# Side-chain replacements in a nanobody against an archaeal PadR family regulator

The target was a PadR family transcriptional regulator from Archaea.

Target sequence: MLCVSAICMCGHGHGPCHYPAVGLVQLLILRVLHERPSHGYQIMDELEKMTSMKYIPEAGAVYTILRRMEERGLVTSEWKKKQSGADRRVYTLTEAGVEALKEGLKAVKTRTELMDSLVQFYDAHFAEKEEGGDA

Starting nanobody, numbered sequentially along the chain: EVQLVESGGGLVQPGGSLRLSCVGSGRTSDILSTGWYRQAPGQEPEFLARIFRSGAAFYADSVKGRFTISRDLAKSTVYLQMDYLKPEDTAVYYCNALMFGFENDAWGQGTQVTVSS

Backbone model:
């Protein structure tokens, strides 16, 4: 499990964060590849756009995730030779990768519904009371 | 945490069949898919088959038509039916779970399958 620094709810360094931020980066990478085959730089660029936030994974972390995804059969890769410039490894989402994305997103949906219920509890019990102060 | 326990391995003659079982315990609600790998001595682990919570199943070309993955959600159990076994299928078979979070898979300790006359 990866704990991304900008969105990790617990401290990084002495234990992985297991809940609720788990899997965000991996799911975002699967989303990028669902749109089109991409090389590592393109994936990092898309992640930066999607998050608009302080979270930008290091290149090494992205490649480690991609390697593990390939070992799991979720992506495949091949070197693309270029007539000018450096060869690039291009990653493509497999059918199993599409299924992993779908099932992962279903799991996120369930967890998001729980988070929404907690926010609703806060709004009902604390935010309105604080706003109702007269003095 | 999730724990996986394999069973059903053994000695079988070429052309025979075995059914492997993988029983999950613990936080099994975090499992996105369960699958099977095998490893013969001195070789890299080989993916065989995987089934997702949706029921979608995927197979390596080397075992399509001979192996069938299935599940019993009520028992938290995934099965690998192996038919028409060949000596080349001899290996330790491992159950694997892809977890929500995608960080660390869960692995069983393996069960030996030996195909010889």
């Amino acid at each position: 499990m990866l704990c991304v620094s900008a969105i990790c709810m617990c401290g990084h360094g002495h234990g992985p964060c297991h809940y609720p931020a788990v899997g965000l980066v991996q799911l975002l990478i699967l989303r990028v590849l669902h749109e089109r085959p991409s090389h590592g730089y393109q994936i990092m660029d898309e992640l930066e756009k999607m998050t608009s936030m302080k979270y930008i994974p290091e290149a090494g972390a992205v490649y480690t995730i991609l390697r593990r995804m390939e070992e799991r059969g979720l992506v495949t890769s091949e070197w693309k030779k270029k007539q000018s410039g450096a060869d690039r490894r291009v990653y493509t989402l497999t059918e199993a990768g599409v299924e992993a994305l779908k099932e992962g997103l279903k799991a996120v949906k369930t967890r998001t519904e729980l988070m929404d219920s907690l926010v609703q509890f806060y709004d009902a019990h604390f935010a309105e009371k604080e706003e109702g102060g007269d003095a | 945490e999730v724990q996986l326990v394999e069973s059903g391995g053994g000695l079988v003659q070429p052309g025979g069949s075995l059914r492997l079982s993988c029983v999950g315990s613990g936080r099994t609600s975090d499992i996105l898919s369960t699958g099977w790998y095998r490893q013969a001595p001195g070789q890299e682990p080989e993916f065989l088959a995987r089934i997702f919570r949706s029921g979608a199943a995927f197979y390596a070309d080397s075992v399509k038509g001979r192996f069938t993955i299935s599940r019993d959600l009520a028992k938290s159990t995934v099965y690998l039916q192996m038919d028409y076994l060949k000596p080349e299928d001899t290996a330790v078979y491992y159950c694997n779970a892809l977890m929500f979070g995608f960080e660390n898979d869960a692995w069983g300790q393996g069960t030996q399958v030996t195909v010889s006359s």

All structures and changes in binding were computed predictions, and none was checked by experiment.

## Trial 1: F58S + N104G

F58S + N104G ranked far lower than the starting design, which remained the incumbent. In CDR2, F58 had rested against target E95, A96 and E99, whereas N104 in CDR3 had no consistent partner. The variant could not be placed reliably on the target. Serine probably covered too little of that helical surface, although the added flexibility of glycine may also have mattered.

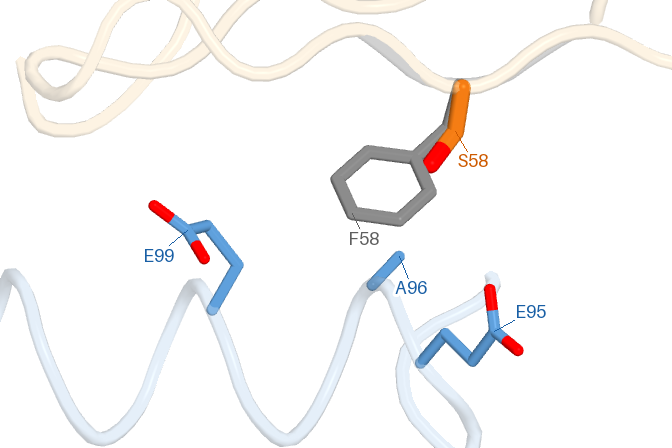
F58S is overlaid on the earlier pose, with the old side chain gray, the new one orange and target E95, A96 and E99 blue. These views use one predicted model apiece and draw its polar contacts as dashes; only those that persist from model to model count as bonds in the text.

## Trial 2: D30F

D30F was predicted to be severely damaging. The CDR1 aspartate had formed a salt bridge with target R111, and no credible binding mode emerged with phenylalanine. Either the missing charge or the bulky nonpolar ring at a polar site could have been responsible.

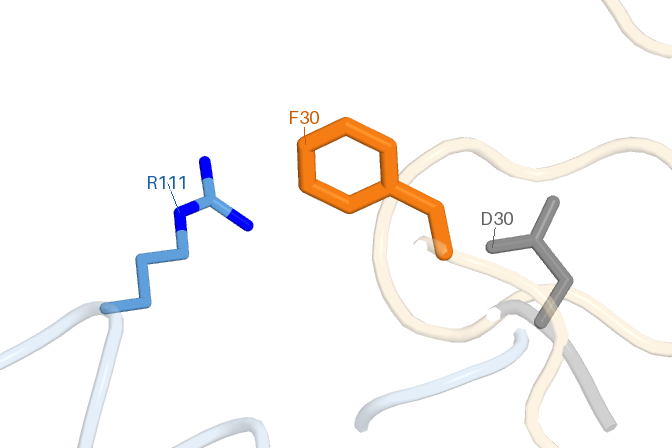
D30F is shown with target R111.

## Trial 3: S54R + F100W

S54R + F100W greatly underperformed the incumbent in silico. Binder S54 had hydrogen-bonded to target E99 and made a backbone hydrogen bond with target E103, while F100 lay against target A107, V108 and R111. The variant's placement was uncertain. Both replacements added bulk, so crowding was plausible at either site.

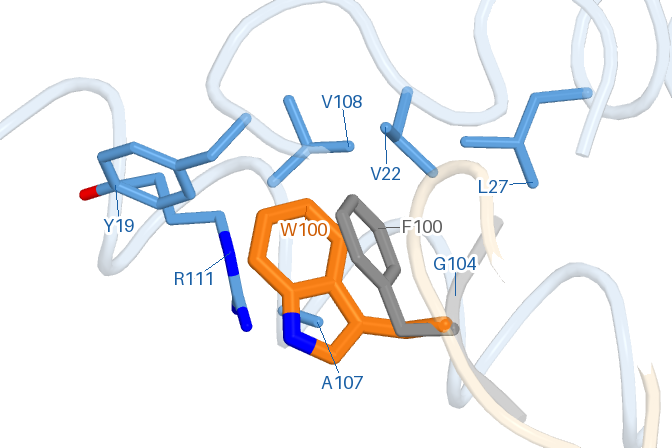
F100W is overlaid on the earlier pose, with target residues including A107, V108 and R111.

## Trial 4: R53N + F100I

R53N + F100I ranked higher and became the incumbent. Binder residue 53 only grazed target E103 before and after. I100 kept the contact with target A107 but no longer reached V108 or R111.

Elsewhere, binder Y37 and R50 gained hydrogen bonds to the backbones of target E71 and R72, respectively. The binder lost the D30 salt bridge to target R111, the L32 contact with target G104 and the S54 backbone bond with target E103. Closer engagement around target R72 may have outweighed these losses, but neither replacement could be credited alone.

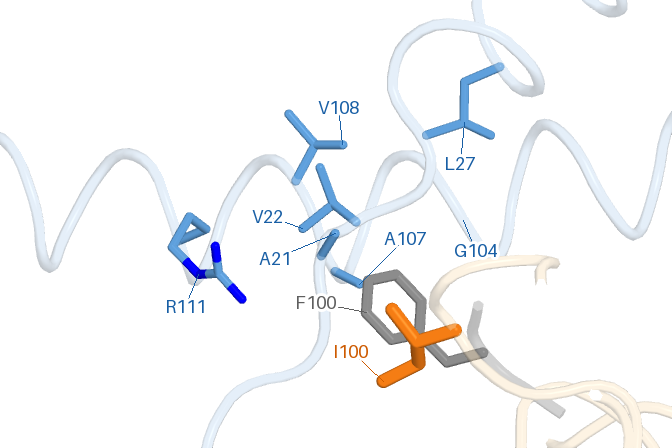
F100I is shown with target residues including V22, L27, A107, V108 and R111.

## Trial 5: F58L

With F58L, the design ranked far below the incumbent. The ring had spanned target E95, A96 and E99, and the leucine variant yielded no dependable complex. Hydrophobicity alone seemed insufficient: a broad, flat ring may better cover an alanine and the aliphatic stems of neighbouring glutamates.

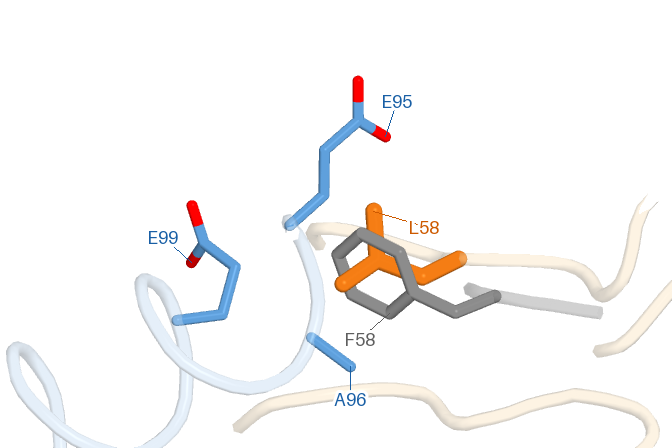
F58L is shown with target E95, A96 and E99.

## Trial 6: N104W

N104W underperformed by a wide margin in silico. Neither side chain contacted the target consistently, but binder E103 lost its backbone hydrogen bond to target R72. Direct contacts at position 104 did not explain the result; the tryptophan may have disturbed the adjoining stretch of CDR3.

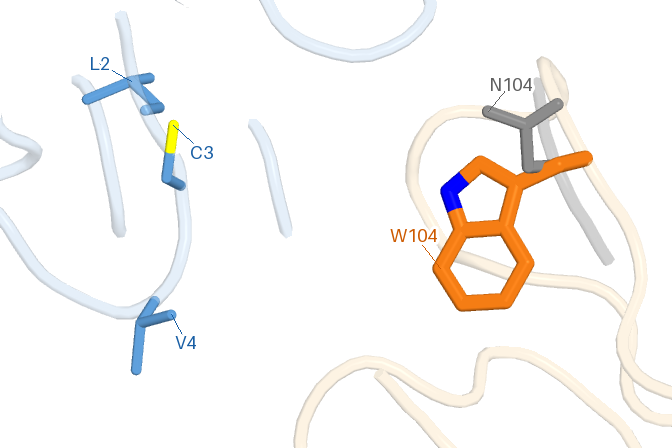
N104W is shown with target L2, C3 and V4.

## Trial 7: D30E + F52D

The prediction for D30E + F52D was that it would be highly damaging. Binder D30 had only brushed target P20, whereas F52 had packed against target A96, E99, A100 and E103. No reliable pose was found. Aspartate at 52 was the likelier cause, since it removed a ring and brought negative charge near glutamates, but its effect was not isolated.

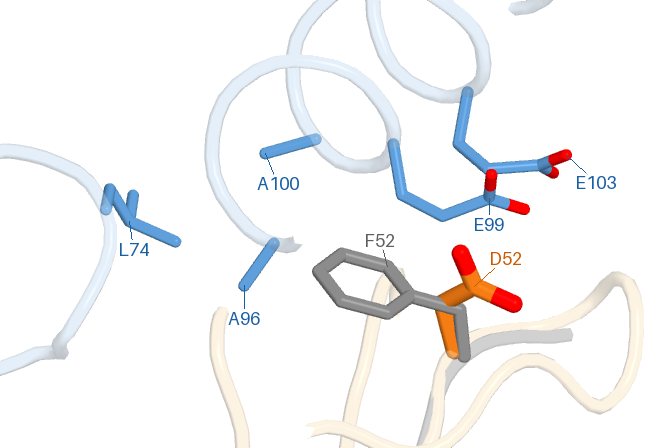
F52D is overlaid on the earlier pose, with target L74, A96, E99, A100 and E103.

## Trial 8: D30Q + R50Y

D30Q + R50Y ranked much lower. In the incumbent, D30 had marginal contact with target P20, and R50 donated a hydrogen bond to the backbone of target R72. The variant had no well-defined position on the target. A rigid tyrosine may have been unable to reproduce arginine's reach and geometry, though D30Q could have contributed.

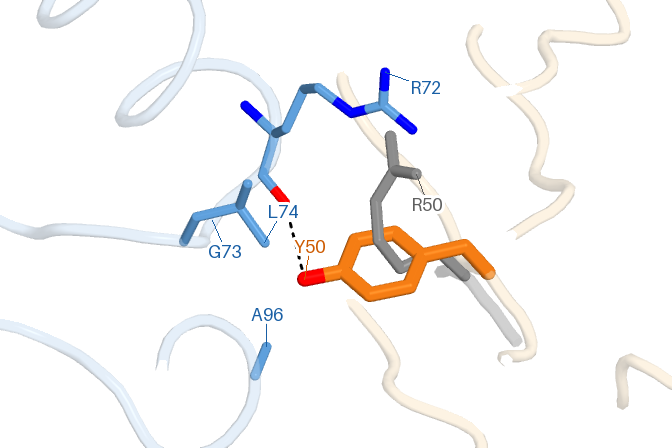
R50Y is shown with target R72, G73, L74 and A96.

## Trial 9: F52Y + S54T

In silico, F52Y + S54T underperformed heavily. Binder F52 had covered target A96, E99, A100 and E103, with S54 hydrogen-bonded to target E99. The new complex was too uncertain for contacts to be assigned. These replacements added only a hydroxyl and a methyl group, suggesting little spare room at one or both sites.

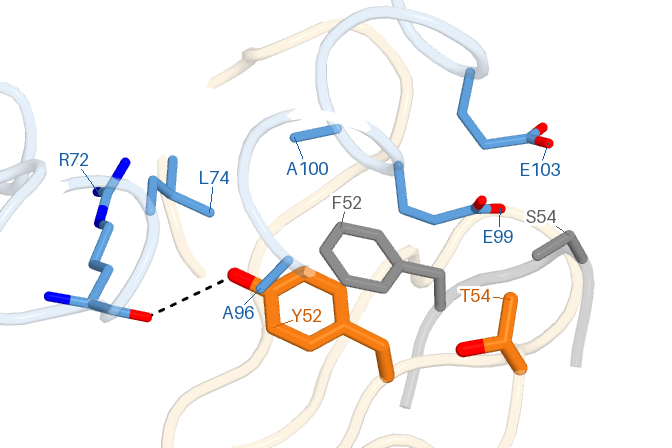
F52Y and S54T are shown with target residues including A96, E99, A100 and E103.

## Trial 10: I100W + N104D

I100W + N104D was predicted to be strongly damaging. W100 extended the contact with target A107 to V108 and R111, while binder residue 104 still had no steady partner. The pose shifted, restoring the D30 salt bridge to target R111 but breaking the hydrogen bonds from Y37 to target E71 and from R50 and F102 to target R72. Contact near target R111 appeared to be a poor exchange for those bonds, whichever replacement drove the shift.

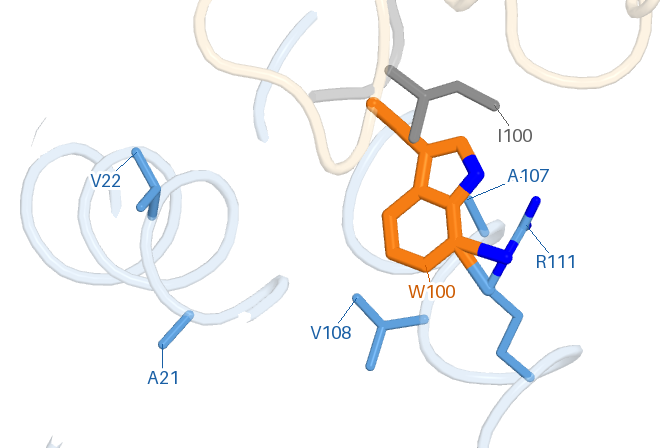
I100W is shown with target A21, V22, A107, V108 and R111.

## Trial 11: A56N + G101N

A56N + G101N outperformed the incumbent in silico, and both replacements were carried forward. N56 retained alanine's packing against target E99 and added a hydrogen bond to it, as an amide donor can with a carboxylate. G101 had shared a backbone hydrogen bond with target A21, whereas N101 only skimmed target A21, V22, G23 and Q26. Meanwhile, binder I100 gained a backbone-to-backbone bond with target G23. Either new bond could have helped, and the replacements were not tested apart.

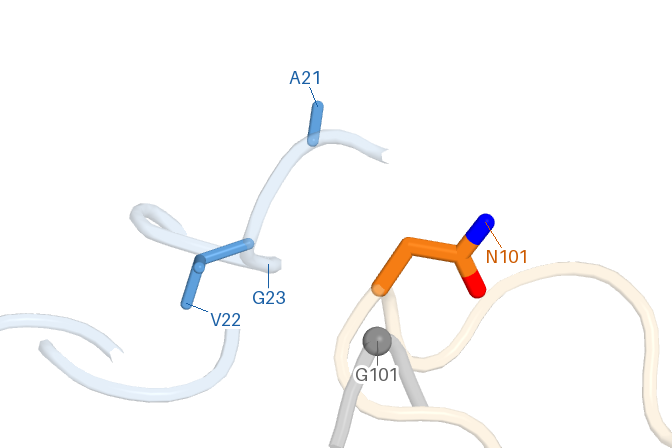
G101N is shown with target A21, V22 and G23.

## Trial 12: R27Y + L32S

The R27Y + L32S variant ranked far lower. In CDR1, R27 had made glancing contact with target C8 and H18, and L32 had leaned on target A100 and E103. No convincing complex was obtained. Losing leucine's nonpolar packing was a reasonable explanation, although R27Y could not be excluded.

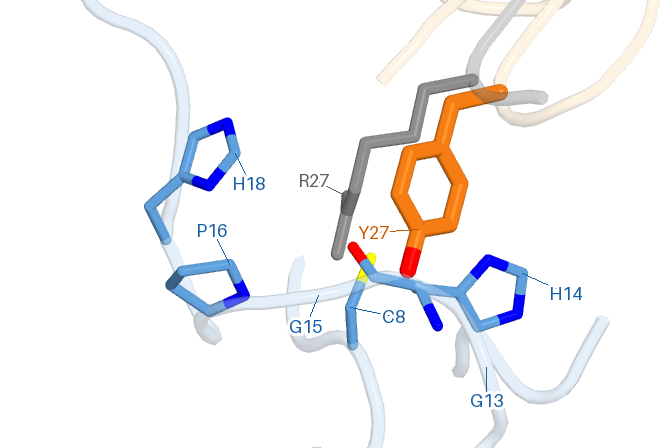
R27Y is overlaid on the earlier pose, with target residues including C8, H14, P16 and H18.

## Trial 13: L32F + F52Y

L32F + F52Y underperformed sharply in silico. Both original side chains had touched target A100 and E103, with F52 also reaching target A96 and E99. The variant could not be positioned with confidence. Enlarging residues that shared one helical patch may have overfilled it. F52Y had also featured in trial 9, but was never tested alone.

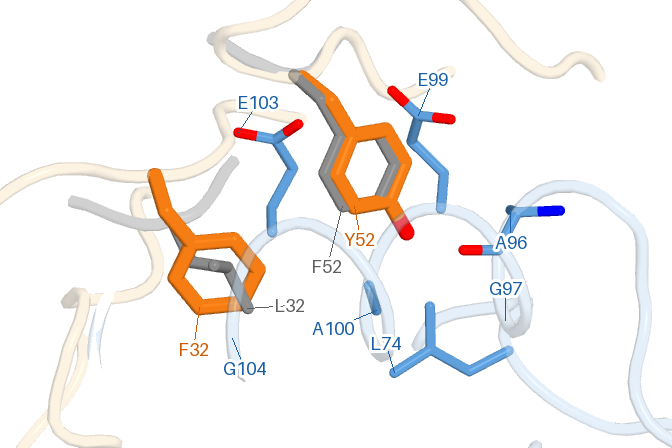
L32F and F52Y are overlaid on the earlier pose, with target residues including A96, E99, A100 and E103.

## Trial 14: I100Y

I100Y was predicted to be advantageous and entered the incumbent. Tyrosine preserved the backbone bond with target G23 and added packing against target P20, G104 and A107. Binder D30 lost its contact with target P20, and binder E103 its hydrogen bond to target Q26.

The ring probably fitted well against proline and the shallow surface left by glycine and alanine. Aromatic character alone was not an adequate explanation, because designs with phenylalanine or tryptophan here had ranked below the isoleucine design, albeit with other differences.

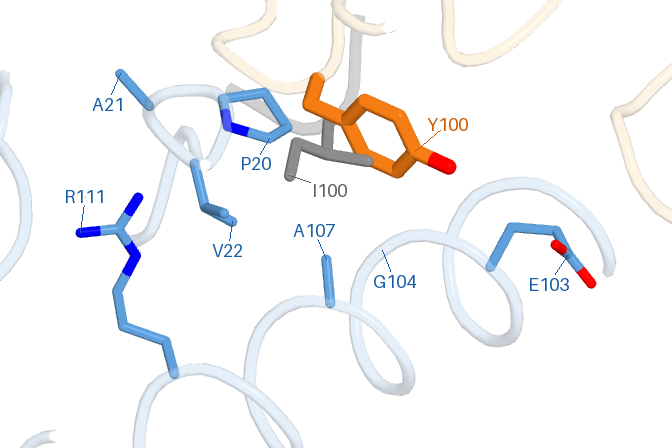
I100Y is shown with target residues including P20, G104 and A107.

## Trial 15: F52L

F52L placed the design much lower in the ranking. Phenylalanine had lain across target A96, E99, A100 and E103, and leucine gave no trustworthy pose. This single replacement suggested that the patch needed the ring's area and flatness as well as its nonpolar character.

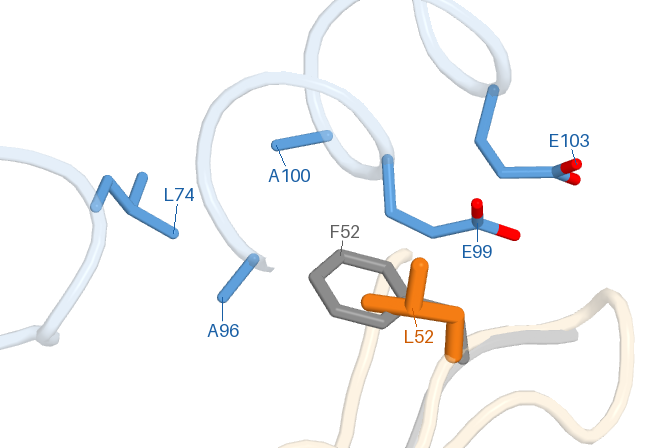
F52L is overlaid on the earlier pose, with target L74, A96, E99, A100 and E103.

## Trial 16: F52V

F52V was predicted to be very damaging. With the ring gone from target A96, E99, A100 and E103, the binding mode was unresolved. The short, branched valine presumably could not span this surface, consistent with the leucine result.

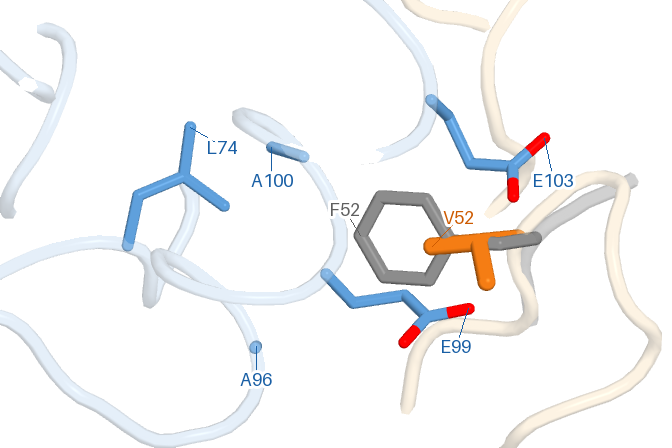
F52V is overlaid on the earlier pose, with target L74, A96, E99, A100 and E103.

## Trial 17: F102L + D105E

F102L + D105E ranked lower than the incumbent. L102 kept the contacts with target Q26 and L27 and the backbone bond to target R72, but fell short of target L30. E105 maintained the salt bridge with target R72 and also packed against it. Hydrogen bonds from binder Y37 to target E71 and from Y100 to target G23 disappeared. Shallower packing at 102 or the longer acid at 105 may have loosened the surrounding fit.

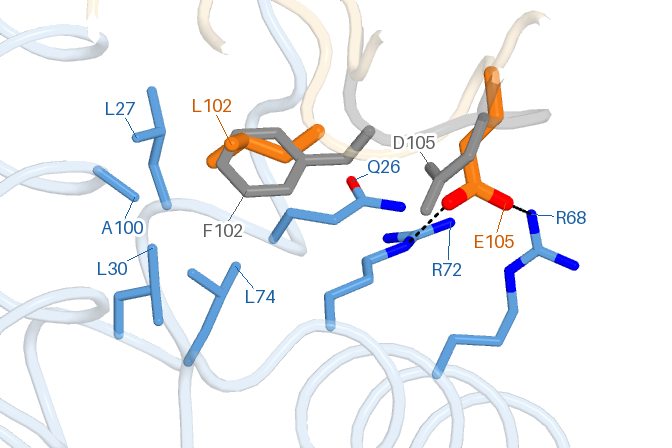
F102L and D105E are shown with target residues including Q26, L27, L30 and R72.

## Trial 18: L32K

L32K greatly underperformed in silico. Leucine had packed against target E103, and the lysine variant gave no reliable arrangement. Although lysine could in principle pair with that glutamate, the site appeared to favor nonpolar contact over an opposite charge.

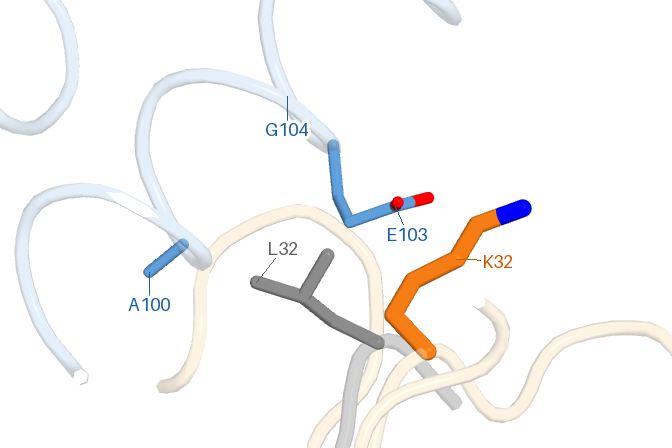
L32K is shown with target A100, E103 and G104.

## The resulting design

The best design was the incumbent from trial 14, carrying R53N + A56N + F100Y + G101N relative to the start. It ranked far higher than the starting nanobody, and its interface was predicted with confidence. In this model, N101 packed against target A21 and shared a backbone hydrogen bond with it.

Final sequence: EVQLVESGGGLVQPGGSLRLSCVGSGRTSDILSTGWYRQAPGQEPEFLARIFNSGNAFYADSVKGRFTISRDLAKSTVYLQMDYLKPEDTAVYYCNALMYNFENDAWGQGTQVTVSS

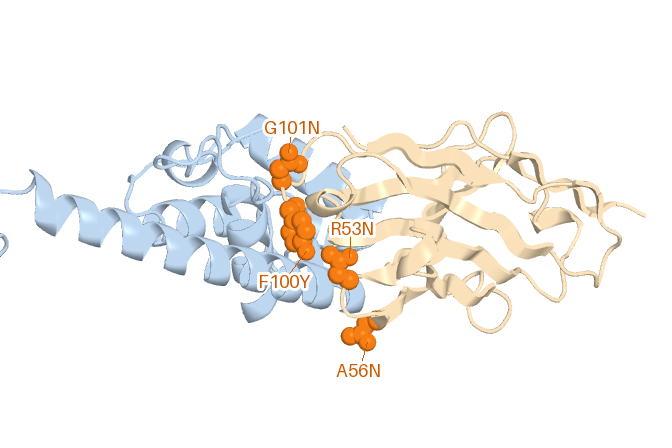
The whole final complex is shown with the target pale blue, the binder pale orange and the side chains that differ from the start as orange spheres.

## What the predictions favored

Along the target helix from E95 to E103, the predictions favored phenylalanine at binder positions 52 and 58, where even leucine was strongly disfavored, and leucine at 32. Despite its acidity, this surface seemed to call for nonpolar packing, supplemented by small hydrogen-bond donors, S54 and N56, directed at target E99.

Around target E71 and R72, the preferred designs used Y37 and R50 to bond to the target backbone. In the final model, target R72 also received packing from binder F47 and L98, backbone hydrogen bonds from binder F102 and E103, and a salt bridge from D105. CDR3 further offered tyrosine at 100 to target P20, G104 and A107, backbone pairing to target A21 and G23, and phenylalanine at 102 to target Q26, L27 and L30.

Single replacements argued against smaller aliphatic residues at binder positions 52 and 58, lysine at 32, phenylalanine at 30 and tryptophan at 104. Paired replacements argued less directly against tyrosine at 50 or 52 and tryptophan at 100. Overall, the predictions favored preserving the CDR2 rings and the hydrogen bonds around target R72, even at the cost of contact with target R111.